# Mutating a minibinder against RsfS

The surface this binder covers on the bacterial ribosomal silencing factor RsfS runs from a helical patch across a beta sheet to the neighbouring loops, mixing aromatic, aliphatic and charged side chains. The 68-residue minibinder lays two helices over it. All structures and binding effects here are computed predictions, not laboratory measurements.

Target sequence: MRGERLAKKIALIANEKKAHDILVLDLRGLTSFTDYFVICSGMSDRQVEAIVNAISTELKERGCPPLGKEGEESGHWVLVDYGDVVAHVFHYEEREFYHLERLWVDAKRVEVEEISAIEKAS

Starting binder: MKKISLKKIKKFIEYMLGVIPFLIKMLNRVAKREKRRGKGGKKYRKVRKEVISIFFNTFEEEFLSLIQ

Co-folded model of the target and the binder:
Amino acid sequence: MRGERLAKKIALIANEKKAHDILVLDLRGLTSFTDYFVICSGMSDRQVEAIVNAISTELKERGCPPLGKEGEESGHWVLVDYGDVVAHVFHYEEREFYHLERLWVDAKRVEVEEISAIEKAS
Amino acid sequence: MKKISLKKIKKFIEYMLGVIPFLIKMLNRVAKREKRRGKGGKKYRKVRKEVISIFFNTFEEEFLSLIQ
């Protein structure tokens, strides 16, 4: 599992763990670092850890272990590297602080239909 | 002028301070990937060039917005 399909799967796993502000960016043609970012937030250190563990475990069960992870010990910003896709799981305060998507304003947002449904603007 | 808000200056500094560790984290990941796959350094140097460009373009945009 690779590329956009992997990015969408990561986003769905994060959504199942109630991650906030889930964003999938298509970076192809904009940077050589990776093809996709998946960016999301947790409301606590424990939720960040739960999201990261769910992503790692469910993908490993499907034969897709990460190439590496960074920042697990603090729970404030965890990077999970799959090569073609990099997931960023932030504590919400760090998400607002770093605001990574501003660095790639031209990146296409990838629609994940199960997430982008009009979640009652309530 | 006298109305360059201290609040805006603080936000500018905080944002730029956050950008640096992120870009460094990206470079470190590329270096680690290249070490695992055998060496070459070609991708690392390409990403480093991109990171430098991103930093200066971001700084310029944010600074110009600050001093308008």

Target residues are always labelled as such, and all others belong to the binder. Each variant is made from the current lead, initially the starting design.

## Variant 1: M26H+R36F+K43G

This variant should bind far less tightly than the current lead. In the lead, M26 on helix 1 rests against target F33 and W104, R36 hydrogen-bonds to the backbone of target L67, and K43 on helix 2 touches target S32. The variant has no reliable docking position. Polar histidine may suit the aromatic patch poorly, but no single mutation can be blamed.

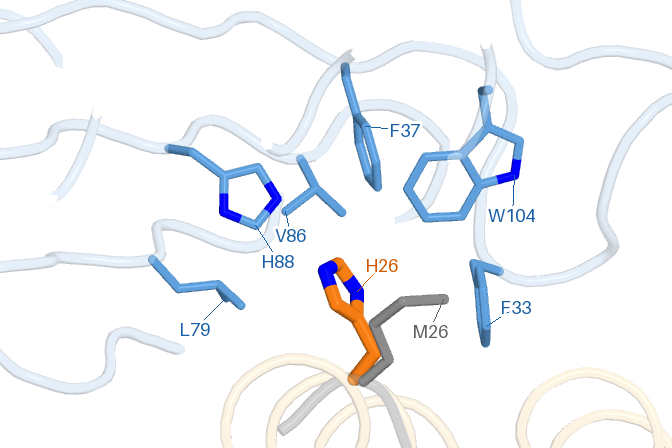
M26H near target F33 and W104, with the old side chain gray, the new one orange and target residues blue. Each close-up shows one of several predicted models, with close polar atoms joined by dashes; the text follows the consensus of the predictions, so the two can differ.

## Variant 2: F22A

Judged against the current lead, F22A has a far firmer predicted hold. F22 on helix 1 contacts target F37, W77, H88, L100, L103 and W104, whereas alanine reaches only target W77. Lost contacts do not explain a gain, though the ring may have crowded the interface and kept the helix from settling. F22A is carried forward.

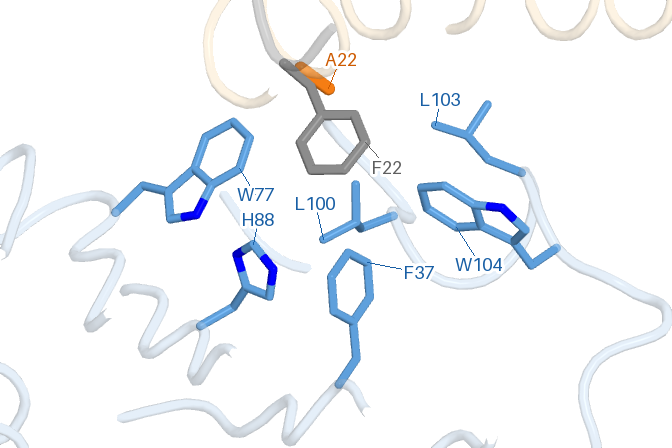
F22A among target F37, W77, H88, L100, L103 and W104.

## Variant 3: K25Y+R36Y+I54F

The prediction for this trio is a large regression from the current lead. K25 on helix 1 lies against target W77 and L79 and bonds to the former's backbone. Tyrosine leaves target W77 and hydrogen-bonds to target D81. Y36 loses the backbone bond to target L67, and F54 on helix 2 trades target W104 for L100. The binder shifts as a whole, perhaps to accommodate the added rings.

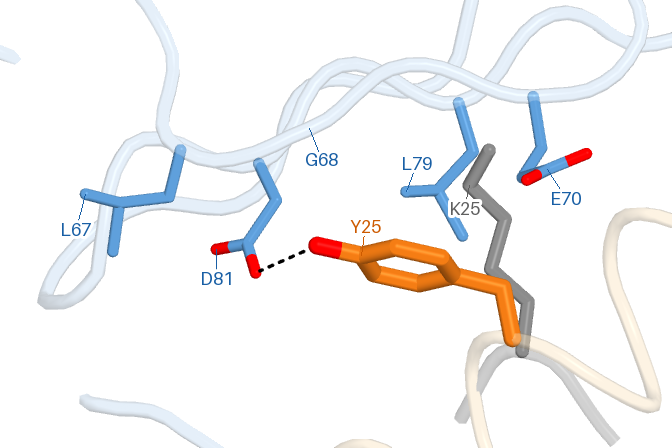
K25Y near target G68, E70, L79 and D81, with the old binder laid onto the new pose.

## Variant 4: P21D+M26I

With P21D+M26I, binding is expected to be favoured over the current lead. D21 keeps proline's contact with target Y98 and adds a hydrogen bond, while I26 covers target F33 and W104 as methionine did. Removing proline may steady helix 1, and isoleucine offers a less flexible hydrophobic surface. Either could account for the gain, and both are carried forward.

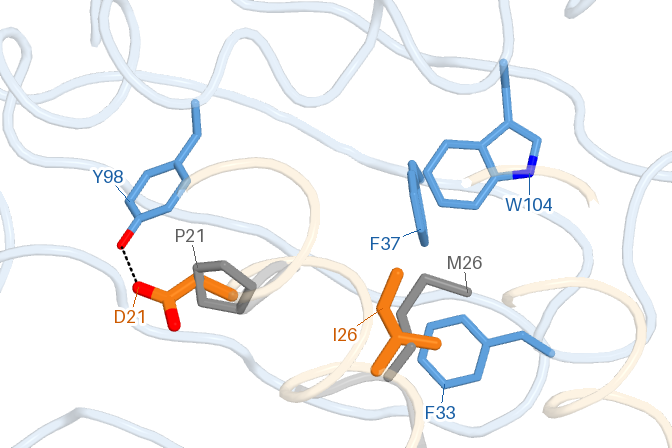
M26I and P21D with target F33, F37, Y98 and W104.

## Variant 5: V30F+R33D

This pair should bind much more weakly than the current lead. V30 and R33, on helix 1, both touch target F33, and R33 forms a salt bridge with target D81. The variant cannot be placed with confidence. Aspartate plausibly repels target D81, and phenylalanine may be too large for valine's space.

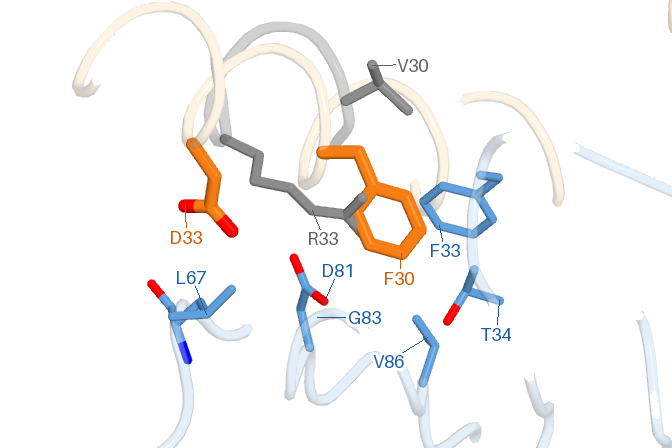
R33D and V30F near target F33 and D81, with the variant laid onto the earlier design's pose.

## Variant 6: Y15R+E50Q

Compared with the current lead, the modelled grip of Y15R+E50Q is much looser. Y15 on helix 1 leans on target R102, so arginine here brings positive charges together. Q50 on helix 2 retains glutamate's hydrogen bonds to target T31 and S32, though it stops packing against the serine. Repulsion at position 15 seems the likelier cause, but it is not isolated.

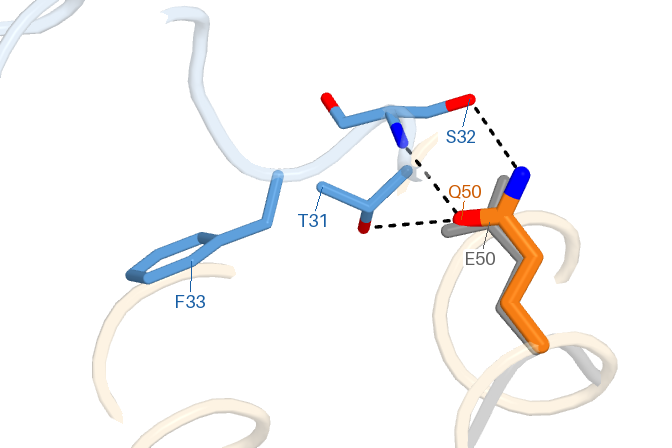
E50Q beside target T31, S32 and F33.

## Variant 7: Y15F+R29Y+R37E

This combination is computed to be a large step back from the current lead. F15 still contacts target R102. R29 on helix 1 forms salt bridges with target E70 and D81, which tyrosine gives up to lie against target L79, D81 and V86. R37 only grazes target L67, and E37 makes no lasting contact. Removing positive charge near an acidic stretch of sheet may contribute.

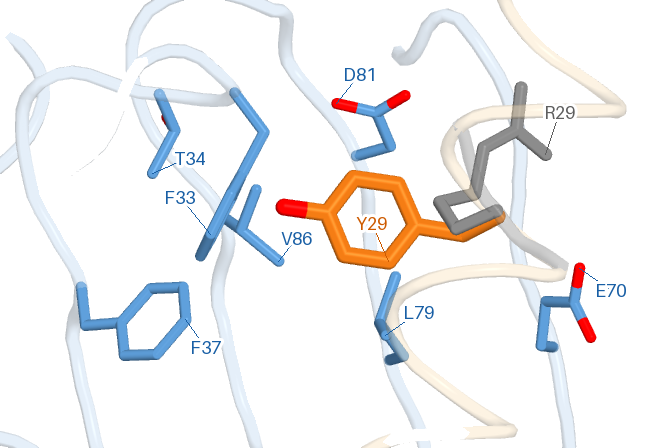
R29Y with target F33, E70, L79, D81 and V86.

## Variant 8: K25E+E50K

Under these charge reversals, binding is predicted to be strongly disfavoured relative to the current lead. There, K25 bonds to the backbone of target W77, and E50 to target T31 and S32. No dependable complex emerges for the variant. Lysine donates hydrogen bonds and glutamate accepts them, so exchanging them could spoil both sites.

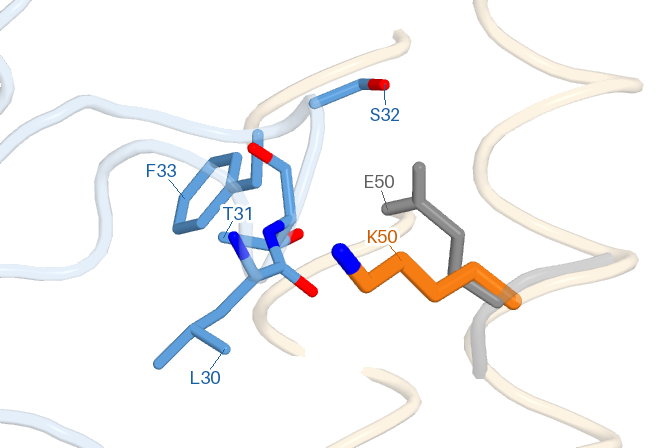
E50K near target T31 and S32, with the variant laid onto the earlier design's pose.

## Variant 9: R29Y

R29Y alone should bind less tightly than the current lead. Tyrosine again settles against target L79, D81 and V86, losing the salt bridges and the contact with target F33. In this background, the ring's packing apparently does not repay those losses. The drop is smaller than in variant 7, suggesting that the accompanying mutations mattered there.

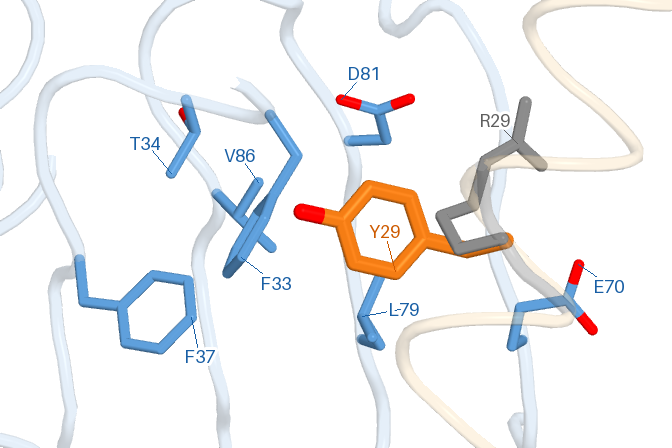
R29Y beside target F33, E70, L79, D81 and V86.

## Variant 10: A22I+R29K+K43T

Against the current lead, this variant's predicted hold is far looser. I22 reaches beyond target W77 to Y98 and L100. K29 keeps the salt bridge to target E70 but not to D81, and T43 only brushes target S32. Renewed crowding at position 22 would agree with variant 2, although the other mutations could share the blame.

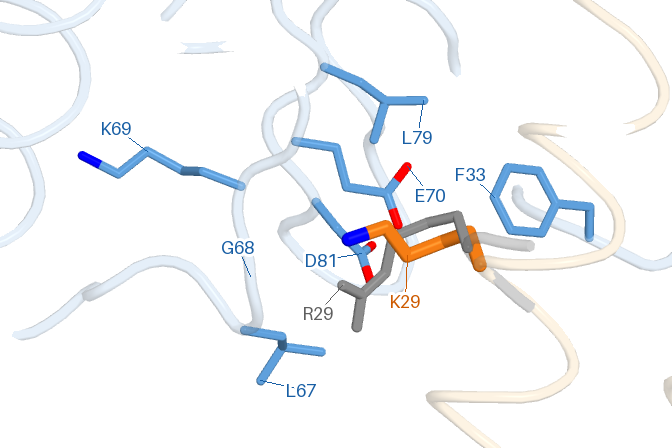
R29K with target F33, E70, L79 and D81.

## Variant 11: R29Y+R37E

This pair registers as a large predicted regression from the current lead. Y29 again trades salt bridges for packing, and E37 loses arginine's faint touch on target L67. Since R29Y alone costs less, R37E appears harmful, at least alongside it. So slight a contact hardly explains this, but extra negative charge facing an acidic surface might.

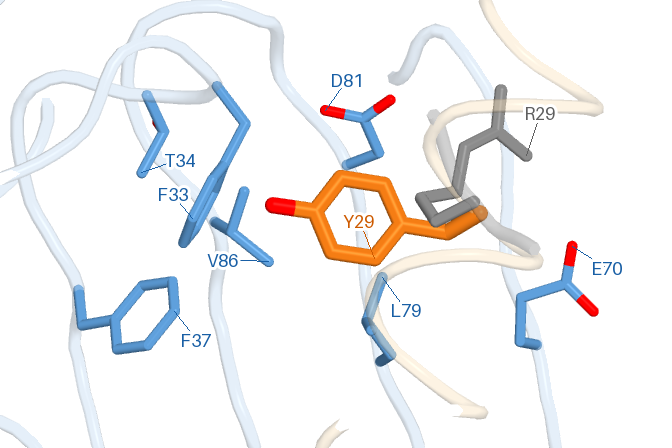
R29Y among target F33, E70, L79, D81 and V86.

## Variant 12: G18A+K25F+R29Y

With these helix 1 mutations, binding is expected to be favoured over the current lead. A18 rests on target F97 and Y98, which glycine scarcely reached, and alanine generally stabilises helices. F25 loses lysine's backbone bond but covers target E70, W77 and L79. Y29 now sits against target F33, G68, L79 and D81, with a hydrogen bond to that aspartate replacing arginine's salt bridges.

The neighbouring changes may let tyrosine sit better than it does alone, or may simply outweigh its cost. All three mutations are carried forward.

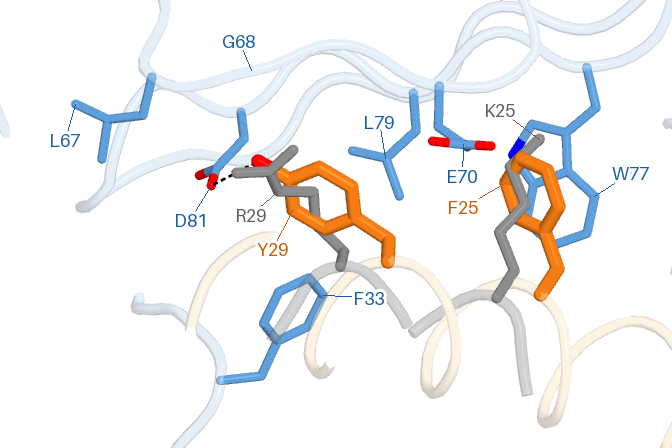
R29Y and K25F with target F33, G68, E70, W77, L79 and D81.

## Variant 13: I26L+K46R+E61Q

This variant should bind about as well as the current lead. L26 keeps target W77 and W104 but loses target F33. On helix 2, R46 touches target S32 as lysine did, and Q61 drops a marginal contact with target V105. These conservative changes seem to preserve the essential chemistry, and the lead stays unchanged.

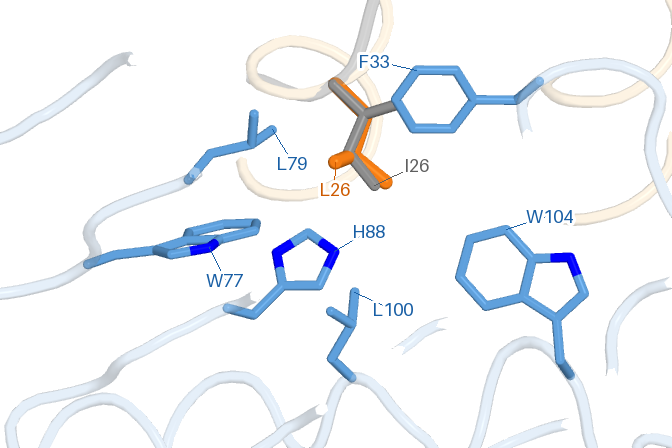
I26L near target F33, W77 and W104.

## Variant 14: I26K+K43Y

Next to the current lead, this pair has a much looser computed hold. K26 abandons target F33 and W104 to hydrogen-bond with the backbone of target E70 and W77. Y43 keeps the backbone bond to target S32 but not the packing. The binder shifts, separating V19 from target L103 and A22 from target W77. Burying a charge among aromatic rings is costly, which may drive the movement.

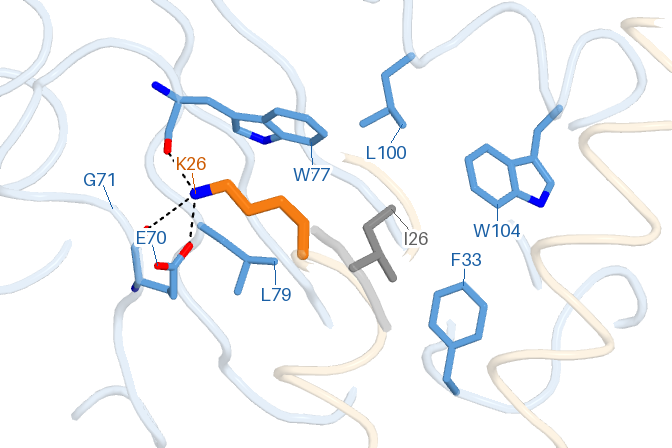
I26K with target F33, E70, W77 and W104.

## Variant 15: V19F+A22R+F25V

The modelled result here is a large setback from the current lead. In the lead, V19 meets target L103, A22 meets target W77 and Y98, and F25 covers the adjacent sheet. The variant yields no trustworthy arrangement. Bulk at 19, bulk and charge at 22, and lost coverage at 25 are all plausible causes.

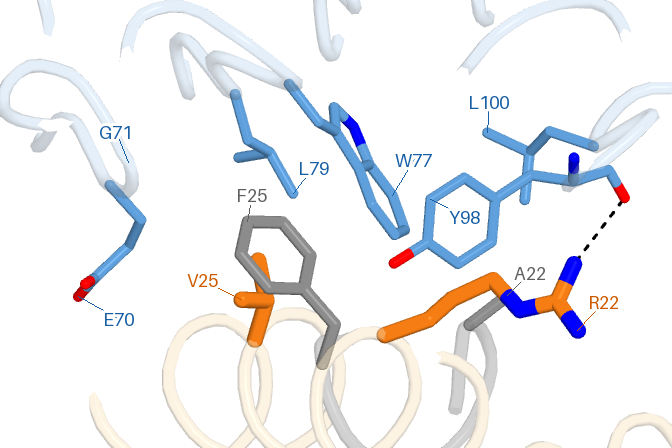
A22R and F25V near target W77, L79 and Y98.

## Variant 16: Y15I

Under Y15I, predicted binding is essentially unaffected relative to the current lead. Isoleucine only skims target R102, where tyrosine packed, and the salt bridge from E62 to that arginine disappears too. These contacts therefore seem dispensable. The mutation is not kept.

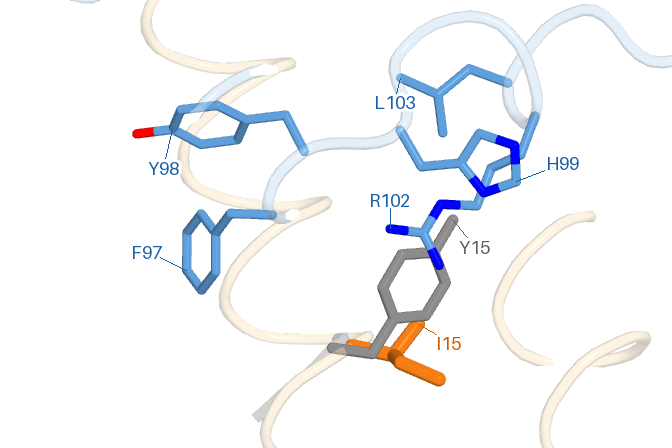
Y15I beside target F97, Y98, R102 and L103.

## The final design

The best design is variant 12, which carries G18A+P21D+F22A+K25F+M26I+R29Y. Its interface is confidently modelled, and it is predicted to bind far better than the start.

Final sequence: MKKISLKKIKKFIEYMLAVIDALIFILNYVAKREKRRGKGGKKYRKVRKEVISIFFNTFEEEFLSLIQ

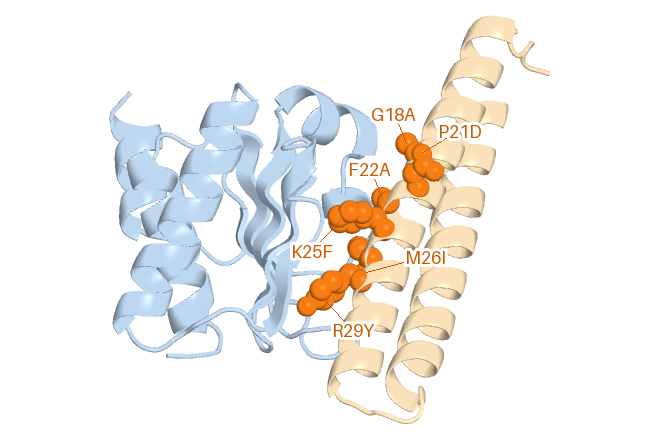
The final complex, with the target pale blue, the binder pale orange and side chains that differ from the start as orange spheres.

## What RsfS wants from a binder

The predictions favour a closely fitted helix 1 over target F33, W77, L79, Y98 and W104. The clearest preference is for small alanine over phenylalanine at 22. Position 26 suits an aliphatic side chain such as isoleucine or leucine. A18, D21 and F25 belong to favourable combinations, though none is tested alone. Position 29 should engage target D81, with arginine preferred in the earlier background and tyrosine working alongside A18 and F25.

Around this core, the favoured designs keep K32 and R33 paired with target E70 and D81, R36 on the backbone of target L67, and E50 bonded to target T31 and S32. Hydrophobic V19 and I54 cover target L103.

The predictions argue against bulk at 22 and, with less certainty because mutations came together, against polar or charged residues at 26, positive charge at 15 or 50, acids at 25, 33 or 37, and large rings at 19, 30, 36 or 54.